# Mutating an antibody Fv against dihydrofolate reductase

Target, a Lactobacillaceae dihydrofolate reductase: MTGGTEMLAYIWAEDSAHHIGINGRLPWHLPNDLAYFKRQTSGHPMIMGKKTFDSFPKLLPGRLHVILTHSIEFEKEYADNDQVVVVHNENDLRKWLEEHDSEITFVIGGASLFKMFKDDVDLLYVTKIKEKFDADTTMPDLDMDRFALKYEEKGTTDEKNQYQHTFFVYERK

Starting Fv, numbered sequentially along each chain: VH: QITLKESGPTLVKPTQTLTLTCTFSGFSNIYSIYGVSWIRQPPGKALEWLALIDFIDYKKNNPSLKSRLTVTKDTSKNQVVLTMTNMDPVDTATYYCARREMPTMKDYWGQGTLVTVSS VL: DIQMTQSPSSLSTSVGDRVTITCRASQGIDNLLAWYQQKPGKAPKLLIYEADNLDSGVASRFSGSGSGTDFTFTISSLQPEDVATYFCQQLINYPYTFGQGTKLEIK

Predicted starting complex, target first:
Amino acid sequence: MTGGTEMLAYIWAEDSAHHIGINGRLPWHLPNDLAYFKRQTSGHPMIMGKKTFDSFPKLLPGRLHVILTHSIEFEKEYADNDQVVVVHNENDLRKWLEEHDSEITFVIGGASLFKMFKDDVDLLYVTKIKEKFDADTTMPDLDMDRFALKYEEKGTTDEKNQYQHTFFVYERK
Amino acid sequence: QITLKESGPTLVKPTQTLTLTCTFSGFSNIYSIYGVSWIRQPPGKALEWLALIDFIDYKKNNPSLKSRLTVTKDTSKNQVVLTMTNMDPVDTATYYCARREMPTMKDYWGQGTLVTVSS
Amino acid sequence: DIQMTQSPSSLSTSVGDRVTITCRASQGIDNLLAWYQQKPGKAPKLLIYEADNLDSGVASRFSGSGSGTDFTFTISSLQPEDVATYFCQQLINYPYTFGQGTKLEIK
Repeated sequence: MTGGTEMLAYIWAEDSAHHIGINGRLPWHLPNDLAYFKRQTSGHPMIMGKKTFDSFPKLLPGRLHVILTHSIEFEKEYADNDQVVVVHNENDLRKWLEEHDSEITFVIGGASLFKMFKDDVDLLYVTKIKEKFDADTTMPDLDMDRFALKYEEKGTTDEKNQYQHTFFVYERK
Repeated sequence: QITLKESGPTLVKPTQTLTLTCTFSGFSNIYSIYGVSWIRQPPGKALEWLALIDFIDYKKNNPSLKSRLTVTKDTSKNQVVLTMTNMDPVDTATYYCARREMPTMKDYWGQGTLVTVSS
Repeated sequence: DIQMTQSPSSLSTSVGDRVTITCRASQGIDNLLAWYQQKPGKAPKLLIYEADNLDSGVASRFSGSGSGTDFTFTISSLQPEDVATYFCQQLINYPYTFGQGTKLEIK
């Protein structure tokens, strides 16, 4: 093996206005999307910013959490946890990606990380929610002409999942 | 509605290669994100997961059988094909293909096909 | 491989009784566990996904609970049509292993 990730993927959910967050949190409660996220990322590394990491109530088992943060104190806190990797800047993160052997690595947010890899991403896992929410953060523009649709599935609405939503996967041409 | 059907030989001799085909029907061009899995069940025994192929041709084989298994997909025919080499009487089982529908992780199973391995 | 251990291996009880079946994973699987019902000569039928969510059309007498390594499947009031073998399956890592099954009978 030459090492490194074979494919880089984005996974996110957005509303009809491409909103992805408000005050460091999702603007909606949609358990179907959380379950989908857990299924897709299971067994694969997840790259995230510290704010995104802090939004989890606990570590998700079965996957590596790669956190981009300047915080040395955060790195010390997780030094003995083999589910957590801390990197401090973009260059170290890109080096980690080149060296870490995985079939797929997911970028899960926030917006700055989605912007950072927009020219490198191979797969787009996007949940589109048919609603407009109050939000302060939007998904960076992606050149969707570079991507082909590979999967589309309408999510089920019910008492716990009150917003119409569709799961899409795109692959870079 | 989506249906799956396994097809192939019901009797093979030891050392022969088994080829099973899973054919999908009743769908409108939606691929499963978990793909298609092959599962087998020896008579009266537990289910054993064999292999997966997904929508981007990502493949996984059960490590205990990895060199014996090949999974391929022909999207033009709506088919997934399992090939299993060097069959032995212990491989006698009902073989199922299954497709997972997102987002609820629902399984859609074929009816299964019994494959008997004997001389 | 993650081993899934079901208990009991068989169970015989009366119509109307509460049935409890357990499944233990050899390592943490979060809530990525499914429960299946299998009747003789038929393919497994999904009842519960992600530990505690009923599949659509499944009777409300079926339920699941647990996370991590210890999971429970419950039938609140056993009905004659519930005679079957029940399996759990973990869905966190390959190979997606099944429990050995629990055969449920009435009497």

All structures and effects on binding were computed, not measured.

## Heavy M102E + light L32Q + light E50T

Heavy M102 lay against target Y36, R39 and Y151. Light L32 grazed target R39, with which light E50 formed a salt bridge. The model suggested that these mutations left affinity far lower. No reliable pose emerged, but losing both methionine packing and a charge pair was a plausible cause.

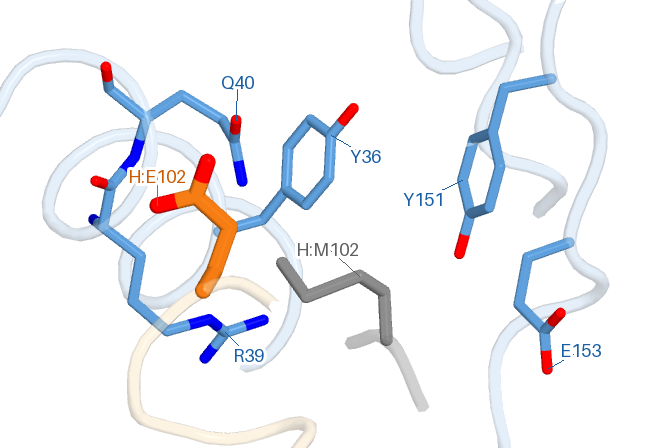
Heavy M102E overlaid on the earlier pose, with the old side chain gray, the new orange, and target Y36, R39 and Y151 blue. Throughout, dashed lines are the polar contacts of just the one model drawn; the text counts only contacts that most of the models share.

## Heavy K60Q + heavy M102E

Heavy K60 paired with target E103, while heavy M102 rested on target Y36, R39 and Y151. In the model, this mutant appeared much worse at binding. It could not be placed confidently; glutamate may have been unwelcome near the acidic target E153.

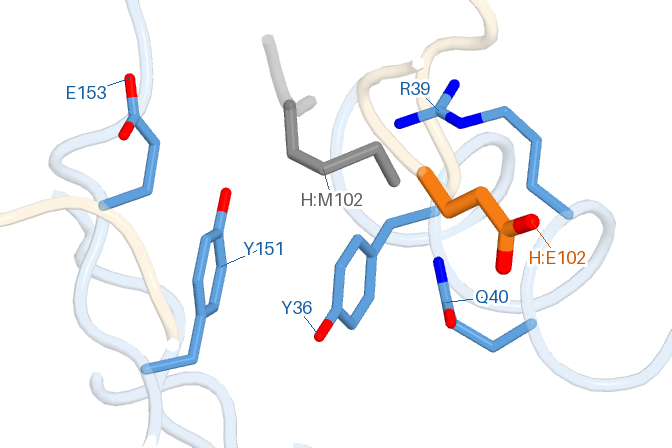
Heavy M102E overlaid on the earlier pose near target Y151 and E153.

## Heavy M102D + light D30S

Aspartate replaced the same methionine, and serine replaced light D30, which touched target P61. The target was predicted to be held far more weakly, again without a dependable pose. An acid at heavy 102 was the common suspect so far, though never tested alone. The starting design remained the incumbent.

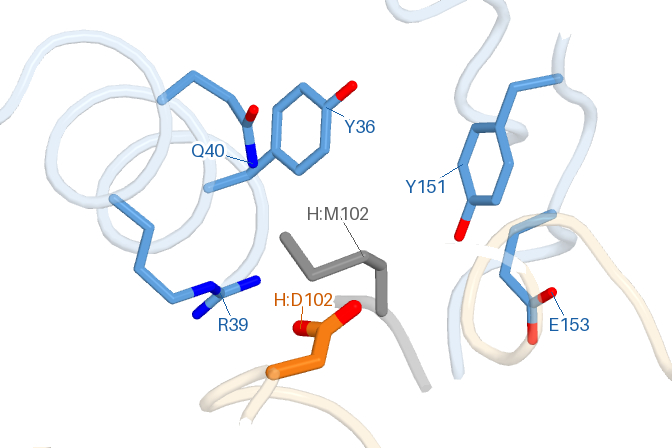
Heavy M102D overlaid on the earlier pose near target Y36, R39 and Y151.

## Heavy Y58I + light I92T

Heavy Y58 hydrogen-bonded to target E103. Light I92 contacted target P61 and G62 and made a backbone hydrogen bond with target S42. The pair was a predicted gain for binding and became the incumbent.

Light T92 kept the S42 bond and P61 contact, while heavy I58 only brushed target M7, E103 and I104. Smaller side chains may have eased the fit, but the contacts offered no clear explanation.

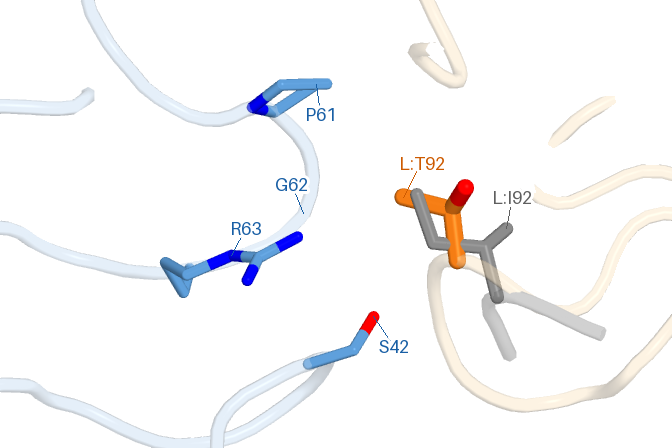
Light I92T beside target S42, P61 and G62.

## Heavy Y34F + heavy F55A + heavy K60G

Heavy Y34 hydrogen-bonded to target R39, heavy F55 covered target K150, Y151 and V169, and heavy K60 paired with target E103. Against the incumbent, this mutant lost on computed affinity.

Heavy F34 touched target Y36 and R39 without the hydrogen bond, heavy A55 retained only target Y151, and heavy G60 made no lasting contact. Stripping away a hydroxyl, a ring and a charge probably cost more than neighboring residues recovered.

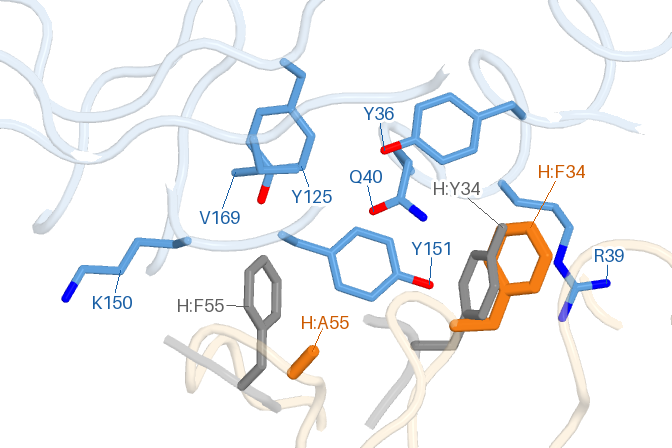
Heavy F55A + heavy Y34F with target Y36, R39, Y151 and V169.

## Heavy I33V + light G28S + light N93H

Heavy I33 nestled against target Y36, Q40 and Y151, light G28 skimmed target P61, and light N93 met target G62. Modelled engagement of the target waned sharply.

Heavy V33 lost steady contact, while light S28 and H93 made only glancing ones. Valine may have been too short to reach the target's tyrosines.

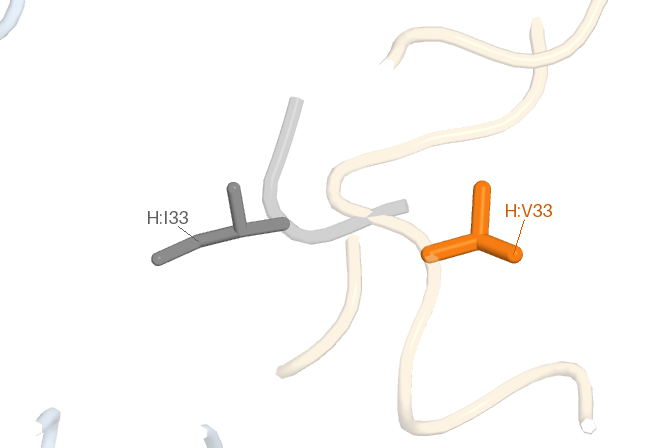
Heavy I33V, with the old binder overlaid on the new pose and no target residue close enough to draw.

## Light I29V + light T92V

Light I29 grazed target P61, and light T92 contacted target S42 and P61. The model suggested that the two valines left affinity higher, making this mutant the incumbent.

Light V29 stayed peripheral. Light V92 kept threonine's contacts and added a backbone-to-backbone hydrogen bond with target G43. Similar in shape to threonine but nonpolar, valine may have seated the loop better against the proline.

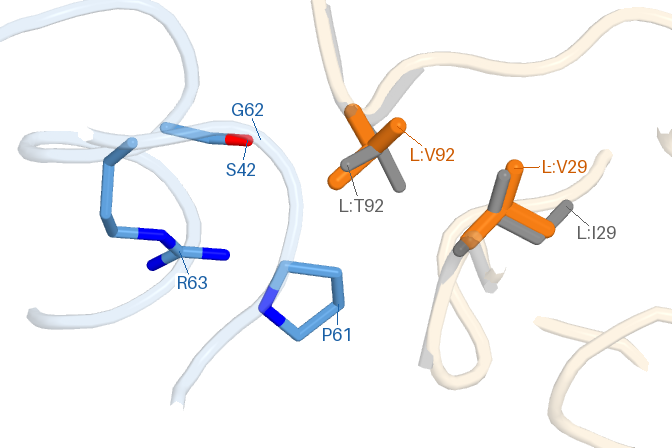
Light T92V + light I29V beside target S42 and P61.

## Heavy S32G + heavy D57N

Neither original residue touched the target consistently. In the model, the mutations appeared to leave the antibody far worse at binding.

Heavy G32 brushed target Y151, and heavy N57 stayed out of contact. The damage was probably indirect: light V92 lost its bond to target G43, and heavy R100 and E101 approached like charges on target R39 and E153, respectively.

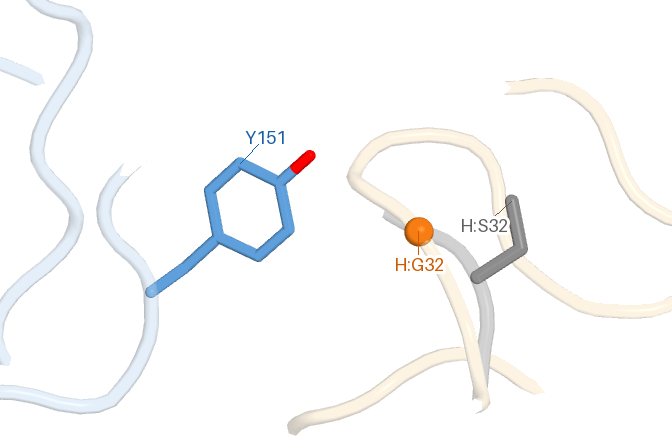
Heavy S32G near target Y151.

## Heavy S32G + heavy P103V + light N93G

Heavy S32 had no stable partner, heavy P103 skimmed target E153 and T156, and light N93 rested on target G62. This combination was a computed gain for binding and became the incumbent.

Heavy V103 fitted against target Y36, E153 and F167 and made a backbone hydrogen bond to target R39, as did heavy M102. Both glycines touched the target only lightly. Replacing proline plausibly freed the backbone and supplied a nonpolar group for the aromatic patch, although its contribution was not isolated.

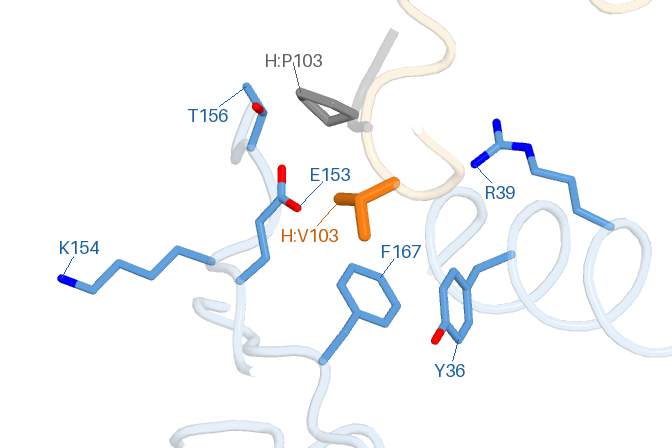
Heavy P103V among target Y36, R39, E153 and F167.

## Light L32N + light E50I + light V92I

Light L32 grazed target K38, S42 and R63, light E50 paired with target R39, and light V92 held target S42 and P61. Against the incumbent, the mutant lost heavily on predicted affinity.

The pose shifted. Light N32 met target R39, but light I50 and I92 scarcely reached the target. Removing the arginine's charge partner likely contributed.

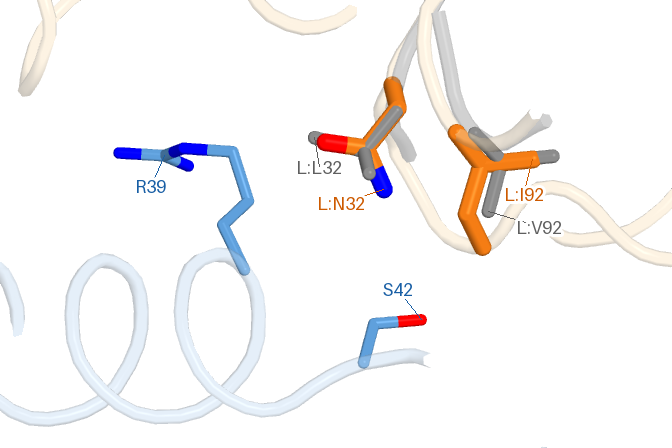
Light V92I + light L32N near target R39 and S42, with the old binder overlaid on the new pose.

## Heavy V103Y + light G93S

Heavy V103 contacted target Y36, R39, E153 and F167, while light G93 brushed target S42. Predicted engagement fell steeply.

Light S93 remained marginal. Heavy Y103 reached further, hydrogen-bonding to target N32 and E153, but gave up the backbone bond to target R39. The bulky ring may have displaced the loop, at a cost its new contacts could not repay.

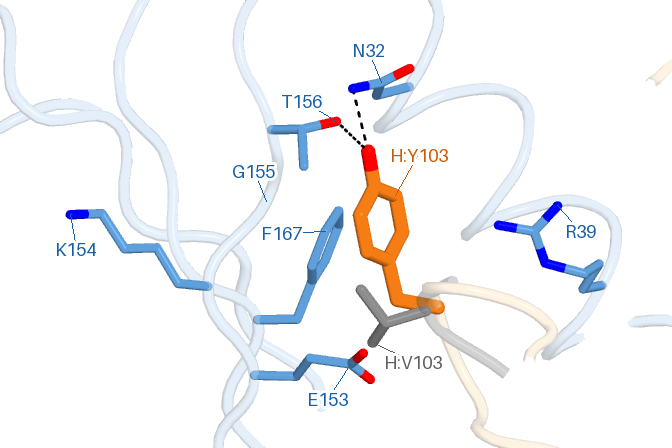
Heavy V103Y among target N32, R39, E153 and F167.

## Light G28R + light D30Y + light L32H

Light D30 formed a salt bridge with target K38 and touched target P61; light G28 and L32 made only faint contacts. The model suggested much lower affinity for this mutant.

In a shifted pose, light Y30 lay on target P61 and G62, light H32 bonded to target S42, and light R28 found no partner. Losing the salt bridge and light V92's bond to S42 probably outweighed these additions.

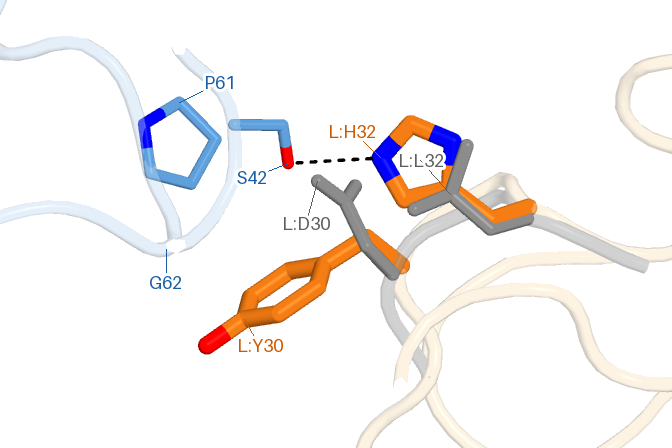
Light D30Y + light L32H near target S42, P61 and G62, with the old binder overlaid on the new pose.

## Heavy I58Y + light V92M

Heavy I58 leaned on target E103 and I104, and light V92 held target S42 and P61. In the model, the mutant appeared far poorer at binding.

Heavy Y58 regained its hydrogen bond to target E103. Light M92 touched target S42 and G62 but lacked the backbone bond and proline packing, suggesting that a long side chain fitted badly there.

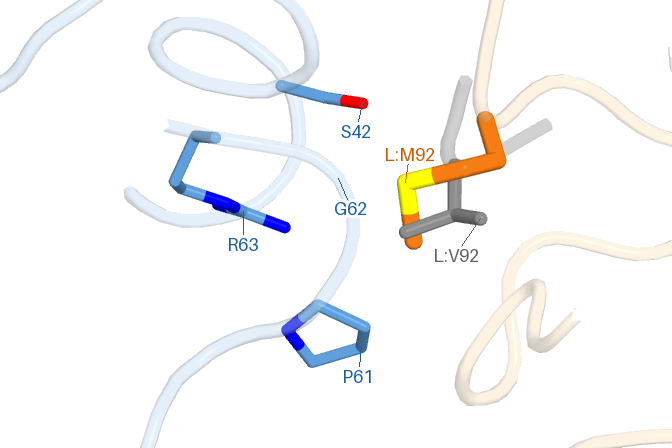
Light V92M beside target S42, P61 and G62.

## Heavy I33L + heavy V103L + light V92E

Heavy I33 now only skimmed the target, heavy V103 sat against target Y36, E153 and F167, and light V92 held target S42 and P61. With these mutations, the target was expected to be held much more weakly.

Heavy L33 packed against target Y36 and Y151, and light E92 added a salt bridge to target R63. However, heavy L103 lost target Y36, and heavy K60 lost its bridge to target E103. The local gains may have disturbed the wider fit.

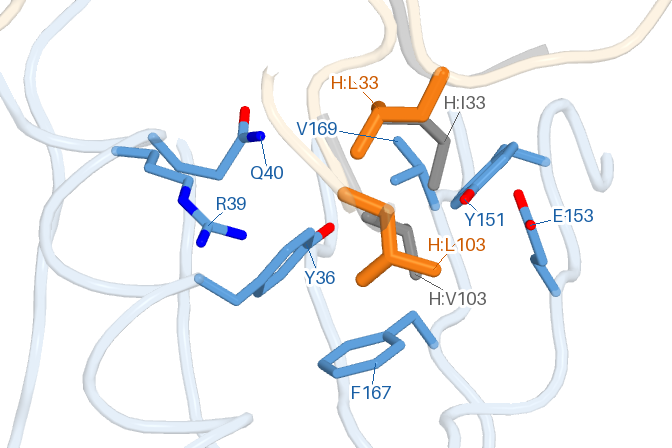
Heavy V103L + heavy I33L among target Y36, Y151, E153 and F167.

## What the predictions favored

The best design carried heavy S32G + Y58I + P103V and light I29V + I92V + N93G. It was predicted to bind far better than the start, with a confidently modelled interface.

Final sequence: VH: QITLKESGPTLVKPTQTLTLTCTFSGFSNIYGIYGVSWIRQPPGKALEWLALIDFIDIKKNNPSLKSRLTVTKDTSKNQVVLTMTNMDPVDTATYYCARREMVTMKDYWGQGTLVTVSS VL: DIQMTQSPSSLSTSVGDRVTITCRASQGVDNLLAWYQQKPGKAPKLLIYEADNLDSGVASRFSGSGSGTDFTFTISSLQPEDVATYFCQQLVGYPYTFGQGTKLEIK

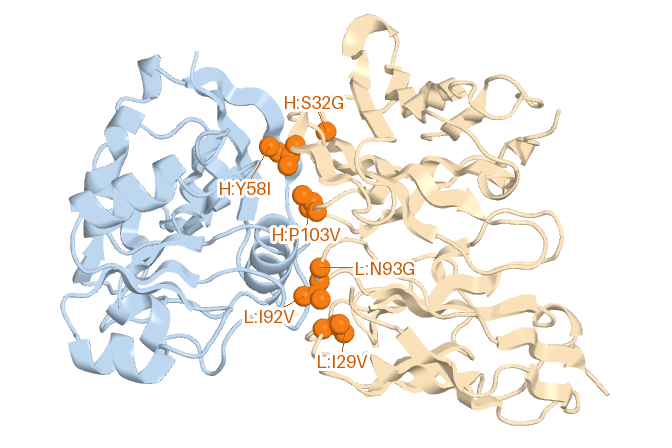
The final complex, with the target pale blue, the binder pale orange and mutated side chains as orange spheres.

Because mutations always came in groups, individual preferences remained inferences. The predictions favored surrounding target R39 with an acid at light 50, methionines at heavy 102 and 105, and backbone hydrogen bonds from heavy 102 and 103. They also favored complementary charges at heavy K60 and light D30, facing target E103 and K38.

Nonpolar packing came from heavy F55 and I56 around target Y125, heavy I58 on target I104, and light Y94 on target G43. Compact valines suited heavy 103, against target Y36 and F167, and light 92, against target S42 and P61. The predictions disfavored mutants that put an acid at heavy 102, enlarged either valine or broke the established salt bridges, even when new contacts appeared.